Side-chain substitutions in a nanobody against a DUF2577 domain-containing protein

The target is a DUF2577 domain-containing protein, or possibly one domain of it: MSLIDLIKTVAVKAVEATNPVNVLFGTVVSESPLAIQIHQRLKLTEEFLVVTEQAEQANLKGGDKVILLRVQGGQQFVVLDKVVK

The starting nanobody, numbered sequentially rather than by an antibody scheme, is: DVQLVESGGGLVQPGGSLRLSCAASGRTFSTRLMGWFRQAPGKEREFVVAISPKGSTIDAVSLEGRFTISRDNAKNTVYLQINSLRPEDTAVYYCASGRMSGINVDNMEETFDYWGQGTLVTVSS

Co-folded model of the target and the binder:
Amino acid sequence: MSLIDLIKTVAVKAVEATNPVNVLFGTVVSESPLAIQIHQRLKLTEEFLVVTEQAEQANLKGGDKVILLRVQGGQQFVVLDKVVK
Amino acid sequence: DVQLVESGGGLVQPGGSLRLSCAASGRTFSTRLMGWFRQAPGKEREFVVAISPKGSTIDAVSLEGRFTISRDNAKNTVYLQINSLRPEDTAVYYCASGRMSGINVDNMEETFDYWGQGTLVTVSS
């Protein structure tokens, strides 16, 4: 491995460690209080979710698919809207 | 530094319930994400549930809501209530502490930087 390759690897890992903004998809598993399942494995609740006015107006129901933005740092997820195929 | 000590493990019958406790030391408990993992014999350690300082949770879906986390910030203690116990729940249960700013939903184990030594739960067959 060259020094240049090592520097590039460290730089990419440094960016990834900041938990950059990313797009995720989730499924509503509870309506009140809102809970959303991501990765088929984790259920996120309450303070981990930030609901937009548009997503609130969509009257999210169990089974609905939603699009999420992970806030940089990974501690909050913005629920943007219901996804319709 | 944070030190975590689990207790409350033991032998239980299928269908029973058990409450695990995790006593935490350190000044920062009230700002930490607290969580529970488990490791069954011959398996990798798996995420069970986590709770924020304000009480919001991240739950492992595969466990069907049988695991309830709670915390008492005044006592620096976190709890895991396990209901409807099954033989496959037999495992060493670990308490863990992590930073709220470092939550890695792609690999929850990497979220946590302090770990207890674990408490064994055995469910008779």

All structures and changes in binding described here are computed, not measured.

The Ser52→Arg substitution, in the nanobody's CDR2, is predicted to reduce affinity for the target greatly. Serine donates a hydrogen bond to the target's Glu47, whereas the arginine variant has no reliably modelled binding mode. Although arginine complements glutamate in charge, it probably needs more room than this site offers.

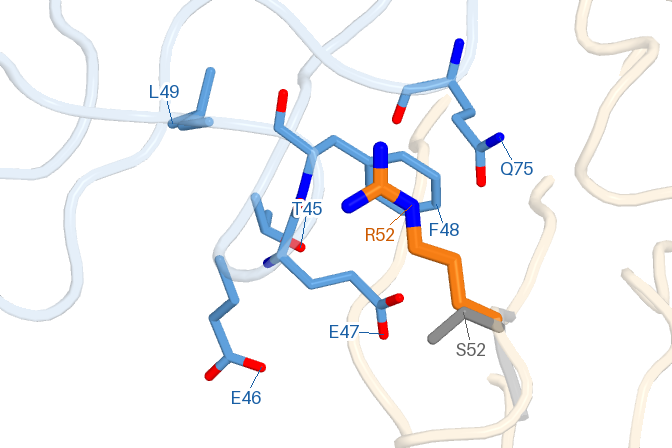
Ser52→Arg is overlaid on the earlier design's pose near target Glu46, Glu47 and Phe48, with the old side chain gray, the new one orange and target residues blue. Only one of the repeated predictions is pictured each time, with dashes for its possible hydrogen bonds; the discussion ignores those that don't recur across predictions.

Predicted binding to the target, given Ile58→Val in CDR2, drops. Isoleucine rests against a hydrophobic patch formed by the target's Leu42, Leu44 and Phe48. Valine reaches the same residues but, being one carbon shorter, presumably fills the space less completely.

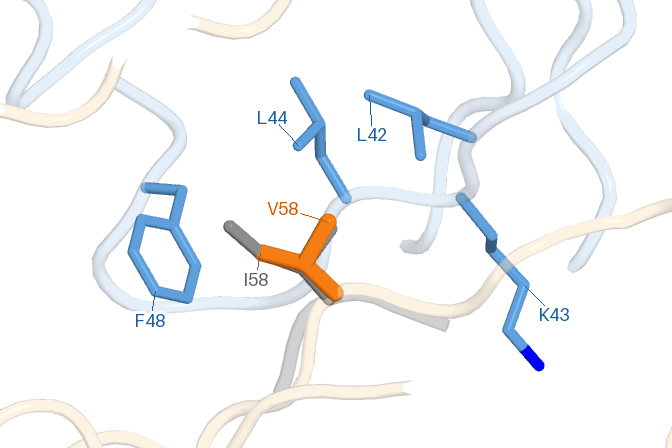
Ile58→Val is shown with target Leu42, Leu44 and Phe48.

As far as predicted binding goes, Ile58→Phe is strongly detrimental. The contacts that isoleucine makes with the hydrophobic patch give way to an uncertain model of the complex. A rigid aromatic ring may be too large or the wrong shape, which suggests that this site selects for fit as well as hydrophobicity.

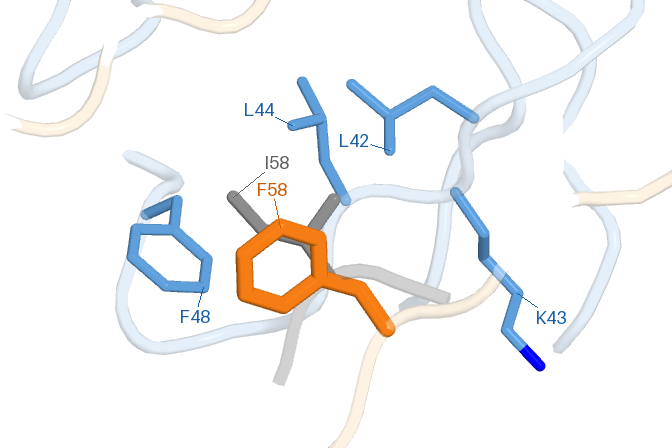
Ile58→Phe is shown beside target Leu42, Leu44 and Phe48.

The Thr57→Glu substitution in CDR2 reduces computed affinity. Threonine uses its backbone to hydrogen-bond to the target's Thr45, including a main-chain pairing like that between β-strands. With glutamate, the nanobody cannot be placed with confidence. Threonine's β-branched side chain favors an extended backbone, and losing that preference may loosen the pairing.

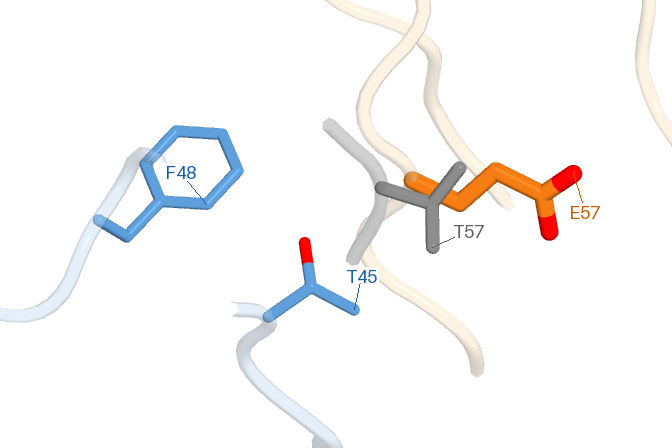
Thr57→Glu is shown with target Thr45 and Phe48.

Modelled binding, given Gly102→Arg in CDR3, stays about level. Glycine only grazes the target's Asn19 and Gly73, and arginine does no more than brush Gly73. A main-chain hydrogen bond appears between the nanobody's Ile103 and target Gly73, but brings no evident net gain. The starting design remains the current lead.

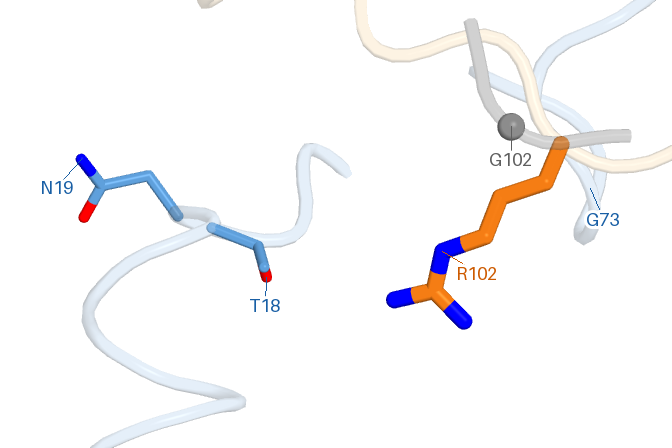
Gly102→Arg is shown near target Thr18, Asn19 and Gly73.

For predicted binding, Ser56→Arg in CDR2 is detrimental. Serine lies against the target's Glu47 and Phe48 and forms hydrogen bonds with Glu46 and Glu47, including the latter's backbone. The arginine variant yields no dependable pose. The loop probably approaches too closely here for a long side chain, even one attracted to the neighboring acids.

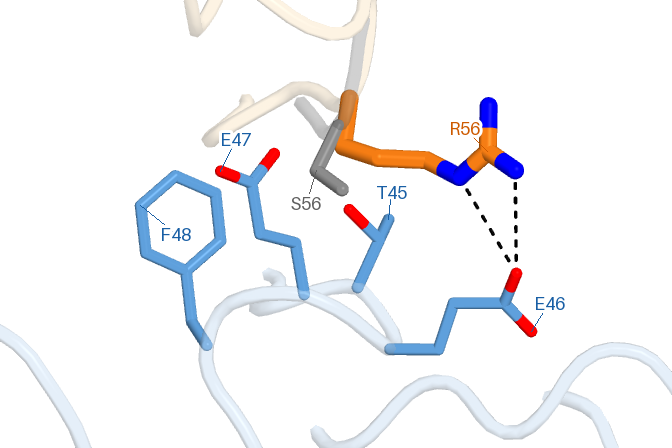
Ser56→Arg is shown with target Glu46, Glu47 and Phe48.

The Ser56→Met substitution is expected to reduce affinity sharply. Methionine cannot reproduce serine's hydroxyl bonds to the target's glutamates, and its own contacts remain unresolved because the modelled complex is unreliable. Since a neutral and a charged replacement both fare poorly, bulk is a plausible common cause.

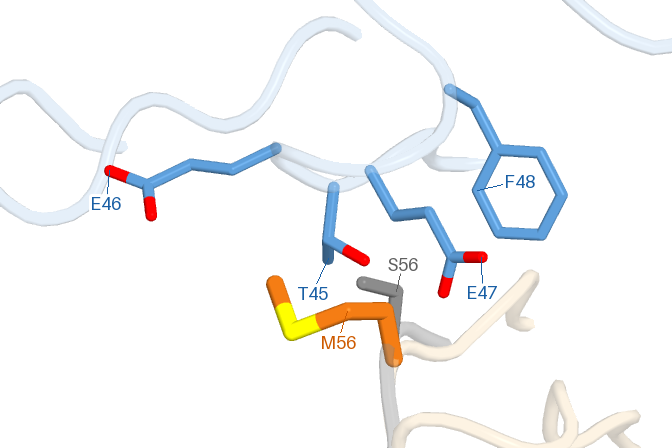
Ser56→Met is shown beside target Glu46, Glu47 and Phe48.

With Ile103→Leu in CDR3, computed binding holds roughly steady. Isoleucine contacts the target's Phe48 and Gln75. Leucine keeps the Phe48 contact, gives up Gln75 and forms a hydrogen bond from its backbone to target Asn19. The exchange appears to be an even one, and the current lead keeps isoleucine.

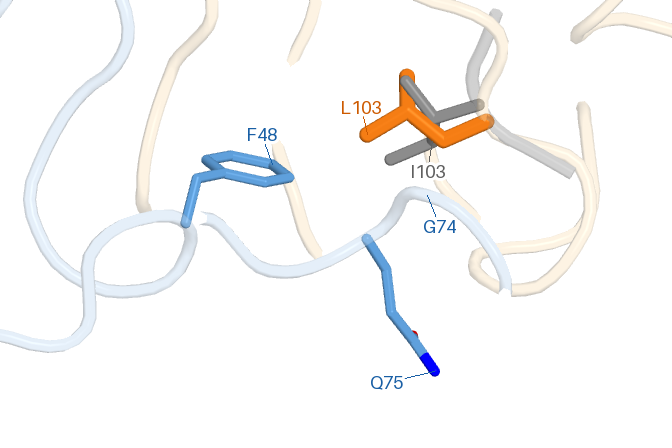
Ile103→Leu is shown with target Phe48, Gly74 and Gln75.

In terms of predicted binding, Ile58→Gly is highly detrimental. It removes the side chain that covers the target's Leu42, Leu44 and Phe48, and no credible binding mode emerges. Lost hydrophobic burial and a more flexible backbone could both contribute. Together, the valine, phenylalanine and glycine variants point to a site closely matched to isoleucine.

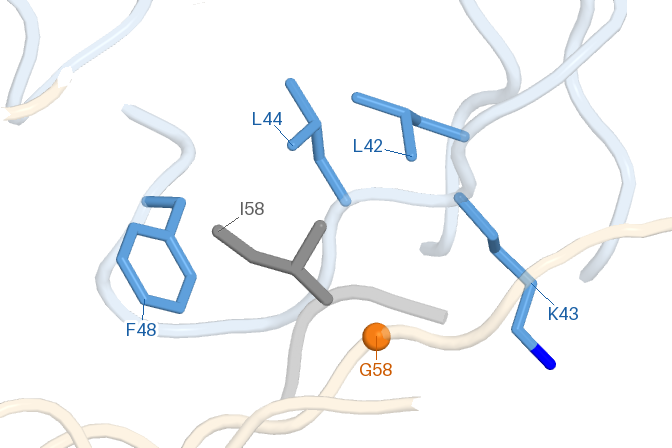
Ile58→Gly is overlaid on the earlier design's pose near target Leu42, Leu44 and Phe48.

The Ser101→Arg substitution in CDR3 is essentially neutral with respect to predicted affinity. Both side chains make only glancing contact with the target's Gly73 and Gln75. The position seems peripheral enough to accept a large charged group without using it, and serine stays.

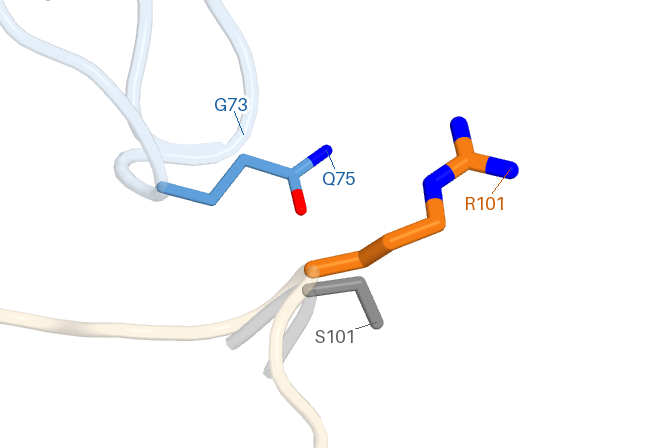
Ser101→Arg is shown near target Gly73 and Gln75.

Predicted binding, given Gly102→Asn, rises. Where glycine makes little contact, asparagine hydrogen-bonds to the target's Asn19 and to the backbone of its Ala17. The nanobody's Asn104 also settles against Asn19, and its Ile103 pairs with the main chain of target Gly73. That pairing accompanied Arg102 without benefit, so the gain more likely reflects a short amide finding polar partners within reach. This variant becomes the current lead.

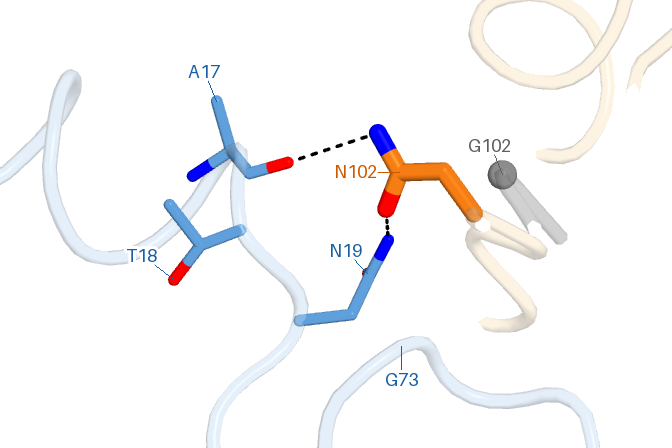
Gly102→Asn is shown with target Ala17, Thr18, Asn19 and Gly73.

As far as modelled binding is concerned, Asp106→Leu in CDR3 is severely detrimental. Aspartate forms a salt bridge with the target's Arg70 and a hydrogen bond with its His39. Leucine, similar in shape but nonpolar, merely leans on His39. The bonds from nanobody Asn102 to target Ala17 and from nanobody Ile103 to target Gly73 also disappear, suggesting that the carboxylate helps anchor the whole loop.

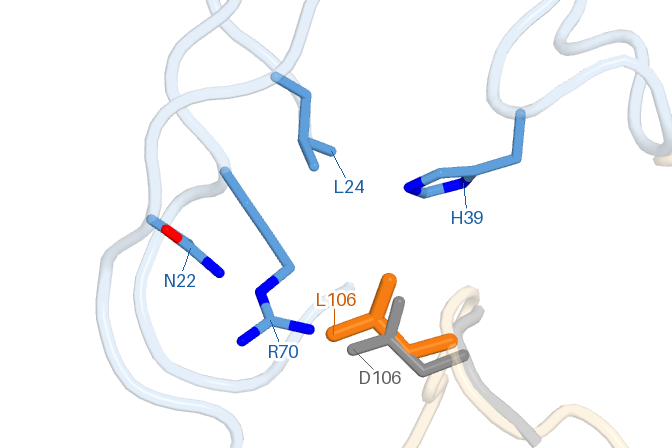
Asp106→Leu is shown with target Asn22, Leu24, His39 and Arg70.

The Asn104→Tyr substitution in CDR3 enhances predicted affinity. Asparagine simply lies against the target's Asn19, while tyrosine retains that contact and adds a hydrogen bond to the backbone of target Ala17. The nanobody's Asn102 gives up its own bond to Ala17, and the backbone of its Ile103 gains one to Asn19. The ring's greater reach and broad face may account for the benefit, though the adjustment of its neighbors could share in it. Tyr104 joins Asn102 in the current lead.

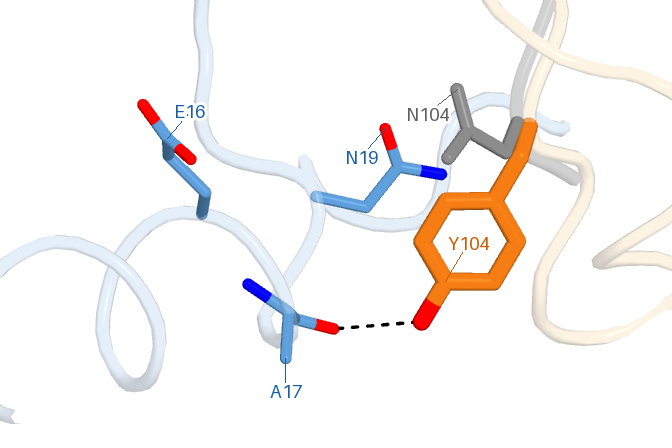
Asn104→Tyr is shown with target Glu16, Ala17 and Asn19.

Computed binding, given Thr57→Gln, falls. Glutamine keeps a hydrogen bond from its backbone to the target's Thr45 but loses the main-chain pairing that threonine supports. Because uncharged glutamine and charged glutamate both rank below threonine, charge alone is an unlikely explanation. The loss of β-branching fits both results.

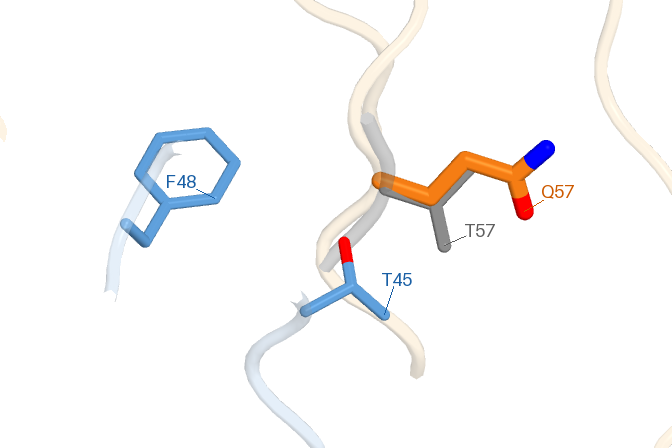
Thr57→Gln is shown beside target Thr45 and Phe48.

For predicted binding, Ser56→Gly is beneficial. Serine's hydrogen bonds and packing around the target's Glu46, Glu47 and Phe48 reduce to a bond from the glycine backbone to Glu47. The nanobody's Met100 also loses touch with Phe48. The contacts therefore do not explain the gain. Glycine may relieve crowding or allow a backbone conformation that is awkward for other residues, in keeping with the arginine and methionine results. Gly56 is carried into the current lead.

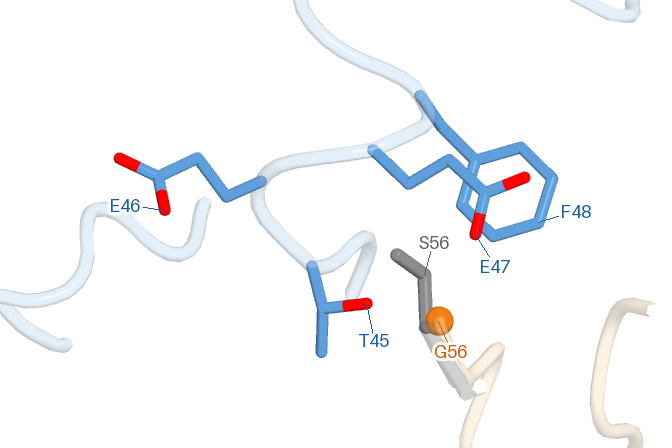
Ser56→Gly is shown with target Glu46, Glu47 and Phe48.

The Val105→Tyr substitution in CDR3 lowers predicted affinity. Valine nestles against the target's Ile38, Leu42 and Phe77. Tyrosine keeps these contacts and extends to target Gly74, hydrogen-bonding to its backbone. However, nanobody Ile103 loses contact with target Phe48, and nanobody Asp106 loses its salt bridge to target Arg70. The larger ring appears to displace neighboring interactions worth more than those it adds.

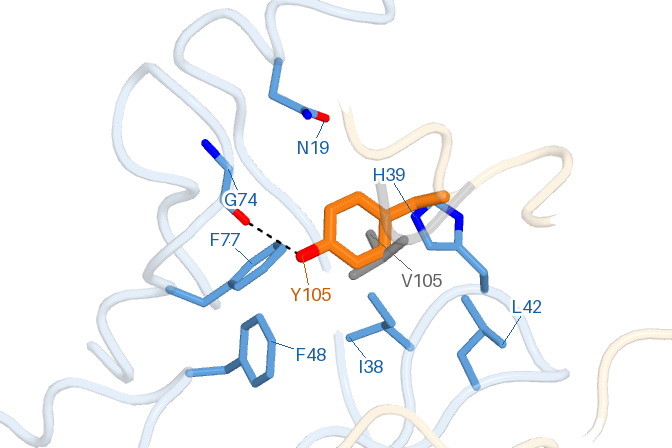
Val105→Tyr is shown with target Ile38, Leu42, Gly74 and Phe77.

Modelled binding, given Gly56→Lys, drops steeply. Lysine forms a salt bridge with the target's Glu46 and lies against its Glu47, but glycine's backbone hydrogen bond to Glu47 is lost. An exposed ion pair probably cannot repay the cost of fitting a long side chain here. Every long residue tried at this position fares poorly, and glycine is retained.

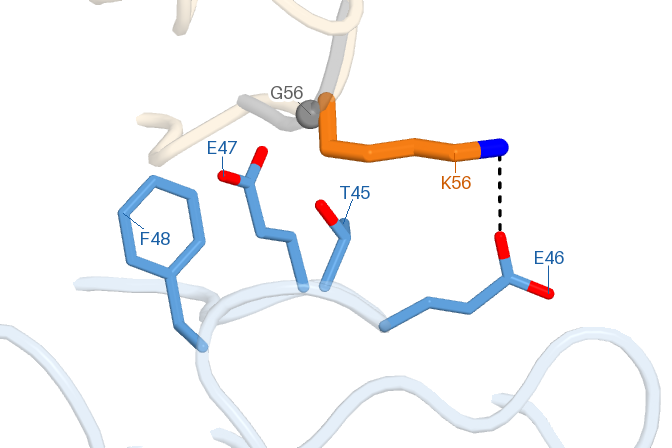
Gly56→Lys is shown beside target Glu46, Glu47 and Phe48.

The best design overall combines Ser56→Gly, Gly102→Asn and Asn104→Tyr. It is predicted to bind far better than the starting nanobody, and its interface is modelled with confidence. Its sequence is: DVQLVESGGGLVQPGGSLRLSCAASGRTFSTRLMGWFRQAPGKEREFVVAISPKGGTIDAVSLEGRFTISRDNAKNTVYLQINSLRPEDTAVYYCASGRMSNIYVDNMEETFDYWGQGTLVTVSS

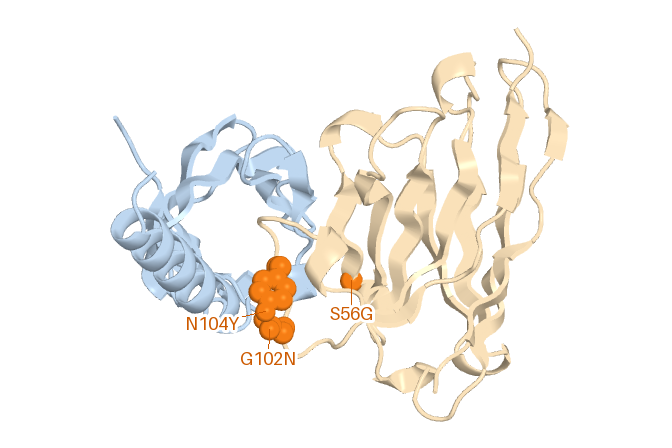
The final complex is shown with the target pale blue, the nanobody pale orange and the side chains that differ from the start as orange spheres.

The predictions favor a binder that pairs its backbone with the target's strand and covers the adjoining hydrophobic surface with closely fitting side chains. Nanobody Thr57, Asp59 and Val61 make main-chain bonds to target Thr45, Lys43 and Arg41, respectively, and threonine is preferred at 57 over longer polar residues. Isoleucine at 58 suits target Leu42, Leu44 and Phe48, compact valine at 105 suits target Ile38, Leu42 and Phe77, and either isoleucine or leucine at 103 serves against Phe48. Nanobody Phe47 and Met108 also contact Leu42, although they, like Asp59 and Val61, are untested by substitution.

Among the polar sites, the predictions favor aspartate at nanobody position 106, facing target His39 and Arg70, and asparagine at 102 with tyrosine at 104, engaging target Asn19 and Ala17. Near target Glu46 and Glu47 they favor small residues, with serine at 52 and glycine at 56, while position 101 appears tolerant. They disfavor long side chains at 52 and 56, even of complementary charge, aromatic rings at 58 and 105, a smaller residue at 58, and a nonpolar replacement for the carboxylate at 106.